The binder covered a surface of the target formed mainly by β-strands, where an exposed strand edge ran beside aromatic side chains and scattered polar groups. The target was a Peptidase S24/S26A/S26B/S26C domain-containing protein from Bacteroides, possibly a single domain of it, and the binder was a 74-residue minibinder. All structures were computed, and the effect of each replacement was inferred from a model's assessment of the interface, not measured.

Target sequence: METRKEIDEVSEFTFAFRMIGDSMNNGSKWSFANGDYLRCDEVNIQDVKIGNDYVIKIGNGYTVRRISSINDRHITIFPLNPLYEESQISIDDIQQMFIVNSCQTKAI

Starting binder sequence: QKEKLYYRFKIPLPDADNGDKLELTQVMELKEGETFEELLERAIEKVQDIVSDFTEESMKKVRDKGKVKEILKR

Backbone model:
């Protein structure tokens, strides 16, 4: 959990992806609720790992999912909210990957 | 007495085909002697580093629609 006080010594720049919707909300403290802020770092596709959460740019849009499997051509991604469906995506369609390092309910 | 000023940029991202929606939030300090337009130029550069197909036209639309908010700090 970060506070605004840390800004005095740190970078003049801070960014986060903000969740809009409930696709990653399963009610646990490890899931993400609507309005949560996700602190991320961009990663290369070869560095992604099963069980981690990612912001993924596919086509024109951005989505947030957990990875359940990886092979040479595809990854299987799933939302934590069981009302949403998992999907398989082609690695060739992925334009950017960001690992989700932390989640904050309060704004930065 | 000098106050530090921070601007929060709320940048809507394109909706994903699966219905997910994300917004990029950036907080940037207005540097001493810097104009808002100079800050905006830095913000555009930072967004372009984060979002691979983001353009200055997209950021101008965010600014023109009043999506930029000032954050005051003493």
């Amino acid at each position: 959990m970060e506070t605004r006080k840390e800004i005095d010594e740190v970078s003049e720049f801070t960014f986060a992806f903000r969740m809009i919707g409930d696709s990653m909300n399963n009610g646990s403290k490890w899931s993400f609720a609507n309005g949560d802020y996700l602190r991320c770092d961009e990663v290369n596709i070869q560095d992604v790992k099963i069980g981690n959460d990612y912001v993924i740019k596919i086509g024109n849009g951005y989505t947030v999912r957990r990875i359940s499997s990886i092979n040479d051509r595809h990854i299987t991604i799933f939302p934590l909210n069981p009302l949403y469906e998992e999907s398989q995506i082609s690695i060739d369609d992925i334009q950017q990957m960001f690992i989700v390092n932390s989640c904050q309910t309060k704004a930065i | 007495q000098k106050e530090k000023l921070y601007y929060r940029f709320k940048i809507p991202l394109p909706d994903a085909d699966n219905g997910d929606k994300l917004e990029l939030t950036q907080v940037m300090e207005l540097k001493e002697g810097e104009t808002f337009e100079e800050l905006l130029e830095r913000a555009i550069e930072k967004v372009q580093d984060i979002v691979s197909d983001f353009t200055e036209e997209s950021m101008k639309k965010v600014r023109d629609k009043g999506k930029v908010k000032e954050i005051l700090k003493r």

In the starting model, the binder's second strand paired with the target's edge through backbone hydrogen bonds to target E12, T14, A16, R18 and I20. Each step altered the binder and was compared with the current lead, initially the starting design. Replacements were carried forward only where stated.

## Step 1

The first step combined L13→I, T25→L and L72→I. Binder L13, in a loop, had rested on target F17 and Y62, while T25, in the second strand, had paired with target A16 and lain against Y37. L72, in the third strand, had no consistent contact.

The design was far less likely to bind, by the model, and no reliable pose emerged. Altered shape at position 13 or extra bulk at 25 may have spoiled the fit, but the effects could not be separated.

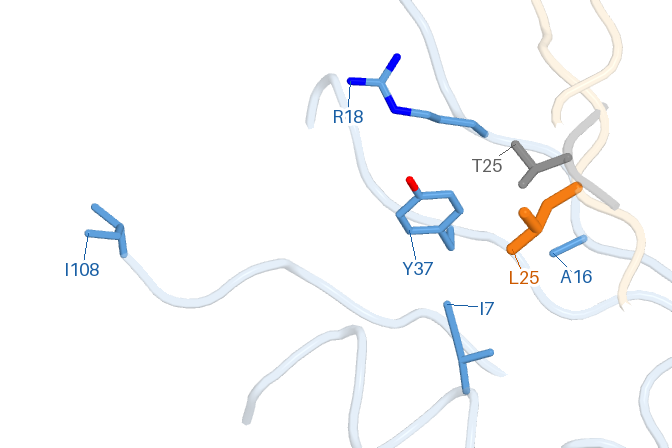
T25→L near target A16, R18, Y37 and I108, with the old side chain gray, the new one orange and target residues blue. Only one of the repeated predictions is pictured each time, with dashes for its possible hydrogen bonds; the text counts only contacts that most of the models share.

## Step 2

L13→I was next joined by D15→P and K31→E, all in loops. Besides the contacts of L13 with target F17 and Y62, binder D15 had grazed target G61, and K31 had formed a salt bridge with target E12.

The modelled interface deteriorated, and the binder could not be placed with confidence. Possible causes included the branching of isoleucine, the rigidity of proline and a new negative charge near target E12.

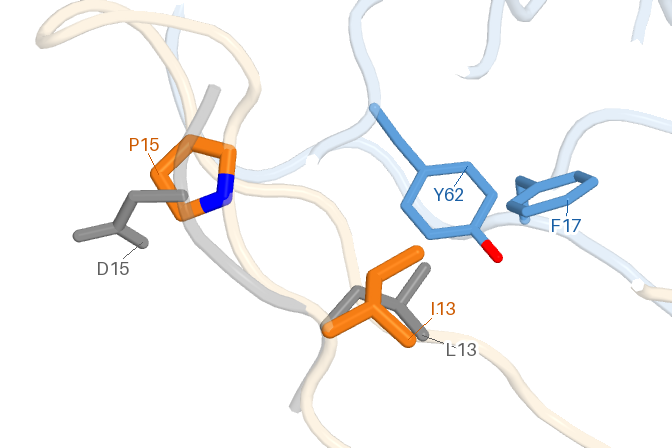
L13→I and D15→P, shown with target F17 and Y62.

## Step 3

K46→I changed a residue in the binder's first helix that had leaned on target F13.

This variant ranked lower. Isoleucine made no lasting contact, although binder Q26 gained a hydrogen bond to the target F13 backbone and binder R42 a salt bridge with target E12. Lysine's long hydrocarbon stem probably reached the aromatic ring in a way that the shorter, branched chain could not.

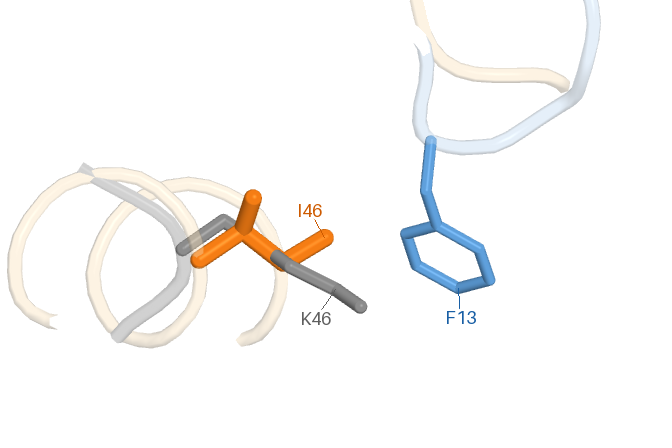
K46→I beside target F13.

## Step 4

E29→L, K46→R and I50→E were made together. Binder E29, in the second strand, had paired with and lain against target E12. In the first helix, K46 had touched target F13, and I50 had nestled against target F15 and F98 while its backbone bonded to Q96.

The modelled interaction became much weaker, leaving no trustworthy pose. I50→E was a plausible cause, since it would put a charge against phenylalanine rings, but it was not tested alone.

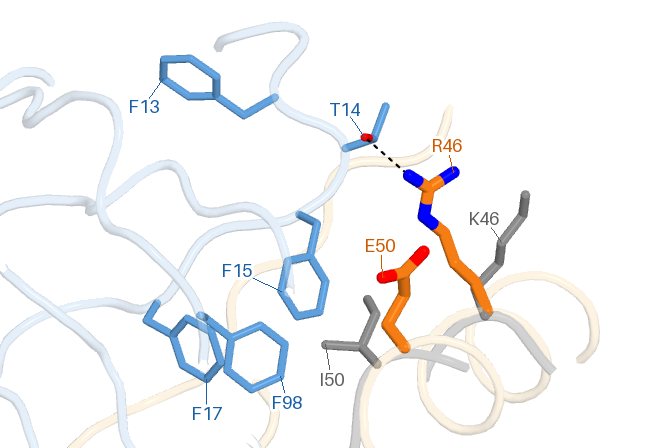
I50→E and K46→R, with target F13, F15, F17 and F98.

## Step 5

This step introduced K21→A, L22→A and V51→L. In the second strand, binder K21 had paired with and touched target I20, and L22 had sat among target M19, V55, Y62, T63 and V64. V51, in a loop, had also met target Y62.

The design fell far below the current lead, and its position on the target was uncertain. Shortening adjacent side chains may have removed more packing than this version of the binder could spare, though no single replacement could be blamed.

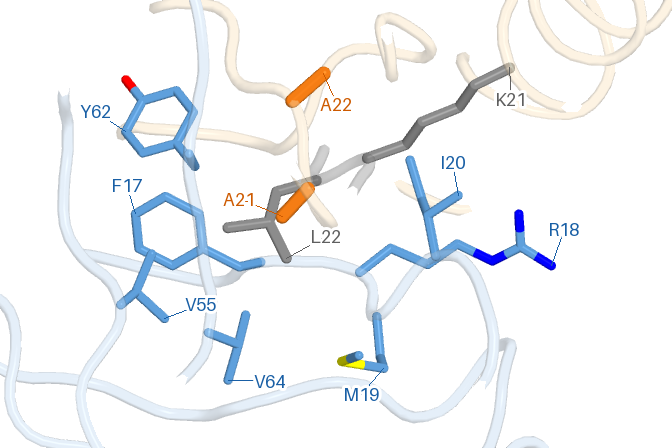
L22→A and K21→A, with target M19, I20, V55, Y62 and V64.

## Step 6

Q26→M altered a second-strand residue that had only brushed target F13, T14 and F15.

The modelled interface improved greatly, and this design became the current lead. Methionine settled against target F13. Elsewhere, binder P14 formed a backbone hydrogen bond with target Y62 while leaving N60, binder V27 met target T14, and the backbone of binder S52 bonded to target K57. A flexible, nonpolar chain probably suited the phenylalanine better than an amide, which is costly to withdraw from water.

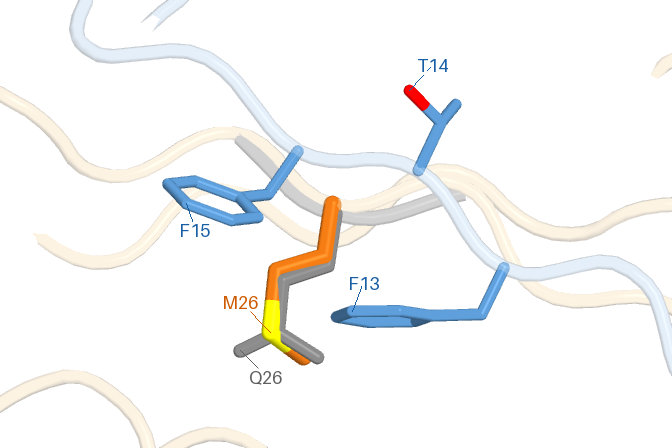
Q26→M beside target F13, T14 and F15.

## Step 7

V27→I lengthened the next residue along the strand, which had paired with target T14 and lain against T14 and I108.

Binding became less likely, by the model. Isoleucine kept those contacts, but binder P14 lost its packing and backbone bond with target Y62, touching N60 instead. Binder E23 and M26 gained contacts with target I20 and F15, respectively. The added carbon may have shifted the binder's seating, although the local contacts did not explain the decline.

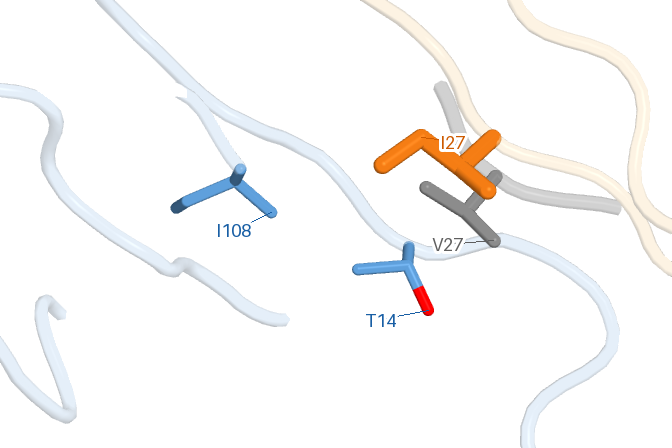
V27→I near target T14 and I108, with the old binder laid onto the new pose.

## Step 8

M28→I replaced another second-strand residue that had rested on target F13.

The ranking was essentially unchanged. Isoleucine touched the same ring, suggesting that either nonpolar shape served here.

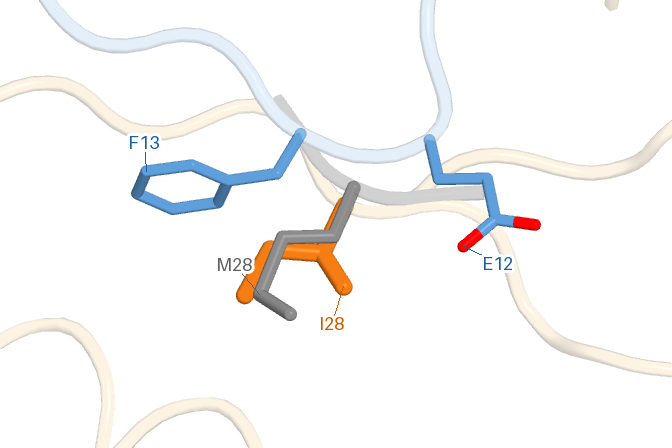
M28→I beside target E12 and F13.

## Step 9

M28→I was tried again, with T25→V and K67→N. Binder M28 had touched target F13, and T25 had paired with target A16 and lain against Y37 and I108. K67, in a loop, had no regular contact.

The modelled interaction grew stronger, and all three replacements passed into the current lead. V25 kept threonine's contacts and added packing against target R18, I28 stayed on F13, and N67 remained off the target. Binder P14 regained target N60, while binder S52 lost its hydrogen bonds to target K57 and Q96.

Valine keeps threonine's size and strand-favoring branch but exchanges the hydroxyl for a methyl, which may have suited these largely nonpolar contacts. That made T25→V the likeliest contributor, though it was not isolated.

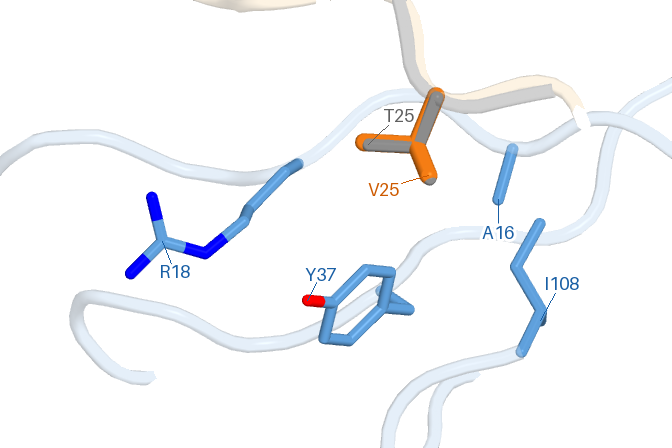
T25→V among target A16, R18, Y37 and I108.

## Step 10

K31→R changed a loop residue that, in the current lead, only skimmed target E12.

The design was about as likely to bind as before, by the model. Arginine formed a salt bridge with target E12, but an ion pair at the margin of an interface may gain little over contact with water.

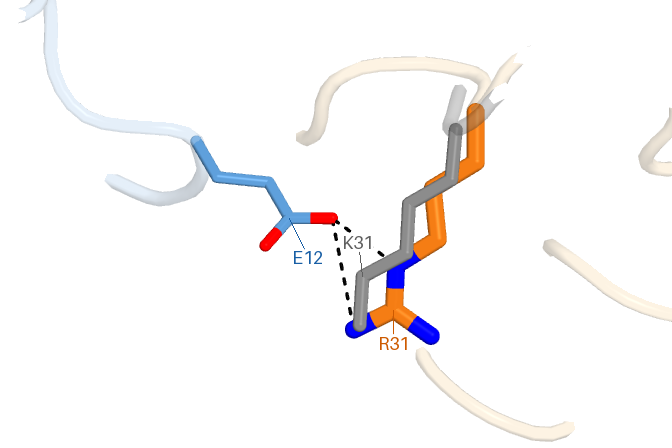
K31→R beside target E12.

## Step 11

R8→Y, L13→I and E23→L were combined. Binder R8, in the first strand, had bonded to the backbone of target I108, and L13 had touched target F17 and Y62. E23, in the second strand, had paired with target R18, formed a salt bridge with it, and lain against R18 and I20.

The combination ranked lower. Y8 bonded to target Y37 instead, I13 kept leucine's partners, and L23 kept everything but the salt bridge. Binder P14 lost its packing on target N60 and Y62, while binder A16 gained a backbone bond to Y62. The lost charge pairing may have mattered, as may L13→I, which had also appeared in two earlier declines.

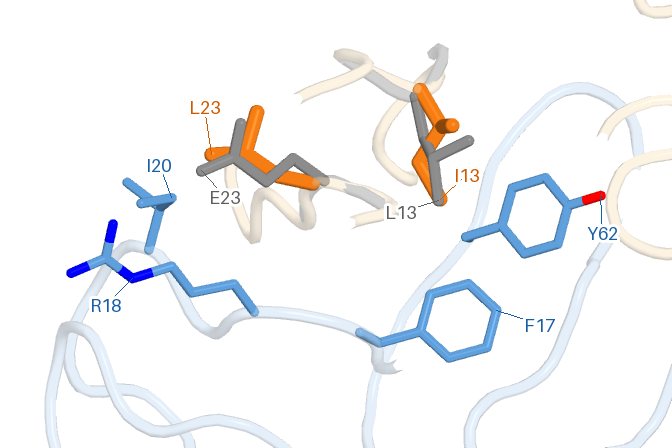
E23→L and L13→I, with target F17, R18, I20 and Y62.

## Step 12

K21→A, E29→L and V51→L were applied together. Binder K21 and E29 had paired with and touched target I20 and E12, respectively, and V51 had met target Y62.

The modelled interface held steady. A21 and L29 kept their contacts, consistent with pairing that relied on the backbone, and L51 additionally reached target F17. These replacements were therefore tolerated here, although each had belonged to a steep decline from the starting design.

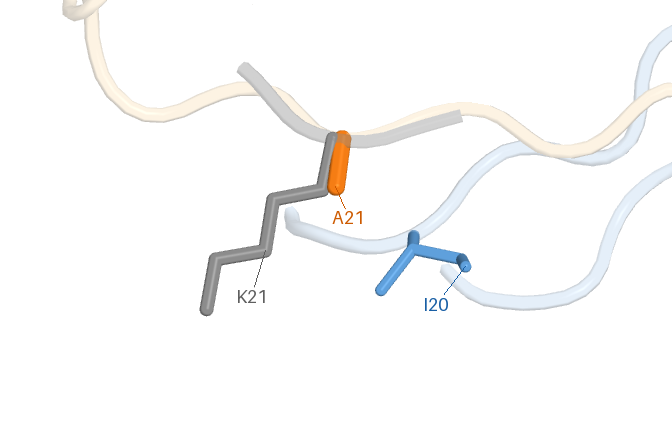
K21→A beside target I20.

## Step 13

The replacements were K10→Y, D15→E and K21→R. Binder K10, in the first strand, had marginal contact with target Y37, as did D15 with target G61 and Y62. K21 had paired with and touched target I20.

No clear change in rank followed. Y10 lay against target R18, E15 still only grazed G61, and R21 behaved like lysine. The conserved charges at 15 and 21 may explain the tolerance, and the new aromatic contact brought no evident net gain.

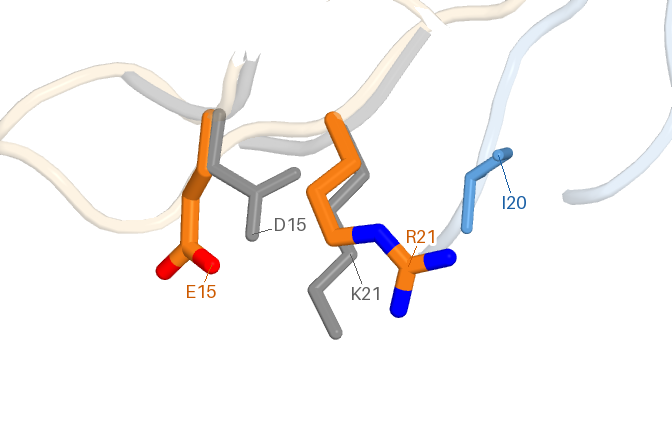
K21→R and D15→E, shown with target I20.

## Step 14

M26→Y, E29→Y and V51→I each enlarged a side chain. Binder M26 had rested on target F13, E29 had paired with and touched target E12, and V51 had met target Y62.

The modelled interaction weakened. All three new residues kept the same partners, so the contacts offered no explanation. A rigid tyrosine may have fitted target F13 less well than methionine, but the other replacements could equally have contributed.

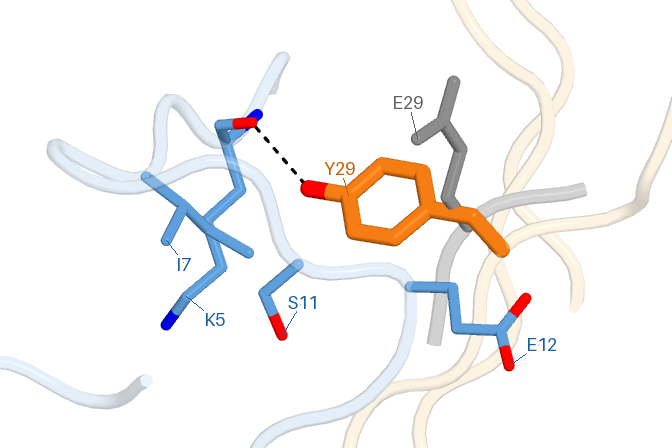
E29→Y near target K5, I7, S11 and E12.

## Step 15

P14→K and L22→A were paired with E29→L. Binder P14, in a loop, had touched target N60 and Y62, with a backbone bond to the latter. L22 had sat among target M19, V55, Y62, T63 and V64, and E29 had paired with target E12.

The design ranked about level with the current lead. K14 retained only target N60, A22 only Y62, and L29 stayed on E12. Binder D20 also lost its bonds to target S23 and V64. The contacts did not explain this tolerance, though the packing added at 25 and 26 since step 5 may have made L22 more dispensable.

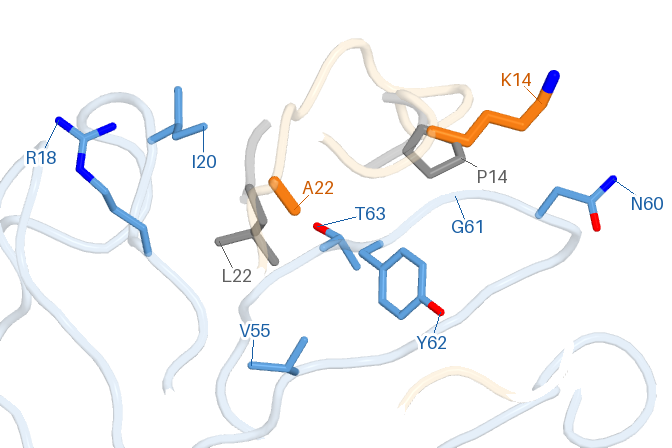
L22→A and P14→K, with target V55, N60, Y62 and T63.

## Step 16

D20→V replaced a second-strand aspartate that had touched target T63, hydrogen-bonded to S23, T63 and the V64 backbone, and formed a salt bridge with R65.

The modelled interface deteriorated. Valine kept only the packing on target T63. Binder N18 lost its bond to T63 and binder L24 its contact with target F17, and new backbone bonds from binder A16 and S52 did not compensate. This polar site probably needed a carboxylate to satisfy its hydrogen-bond donors and positive charge.

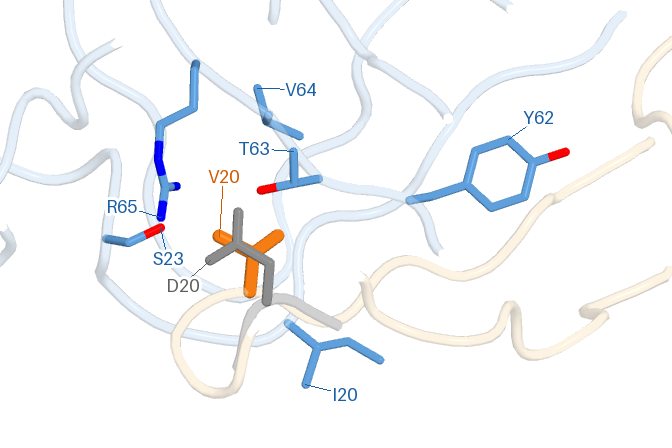
D20→V among target S23, T63, V64 and R65.

## Step 17

Y6→F removed the hydroxyl from a first-strand residue that had no persistent contact with the target.

The predicted likelihood of binding stayed much the same. Phenylalanine lay against target E12, but a ring beside an acidic side chain probably offered little.

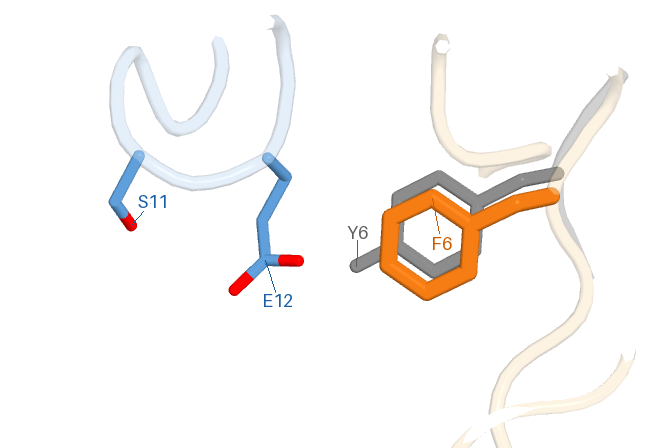
Y6→F near target S11 and E12.

## The final design and the target's preferences

The best design was that of step 9, carrying T25→V, Q26→M, M28→I and K67→N. It ranked far higher than the starting design, and its interface was predicted with confidence.

Final binder sequence: QKEKLYYRFKIPLPDADNGDKLELVMVIELKEGETFEELLERAIEKVQDIVSDFTEESMKKVRDKGNVKEILKR

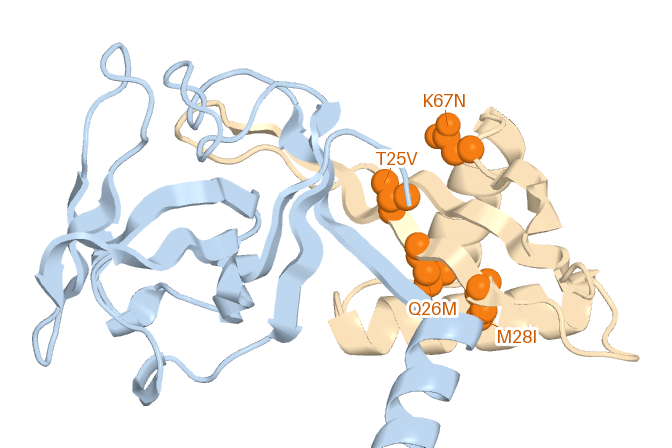
The final complex, with the target pale blue, the binder pale orange and the side chains that differ from the start as orange spheres.

The predictions favored a binder strand paired along target E12 to I20, with nonpolar side chains of suitable size at its center. Methionine at binder position 26, against target F13, gave the clearest gain. Methionine or isoleucine at 28 and lysine at 46 also covered that ring. Valine was preferred to isoleucine at 27 and, less certainly, was favored at 25, beside target Y37 and I108. At the polar end of the strand, the model favored aspartate at 20, facing target S23, T63 and R65.

Evidence from combined replacements more tentatively supported keeping binder L13 on target F17 and Y62, I50 on target F15 and F98, and E23 opposite target R18. Binder positions 6, 21 and 31 were permissive in the later leads, as was 22 in one combination despite its extensive packing. The predictions argued against valine at 20, isoleucine at 27 or 46 and, with less certainty, leucine at 25, tyrosine at 26 or a charge at 50.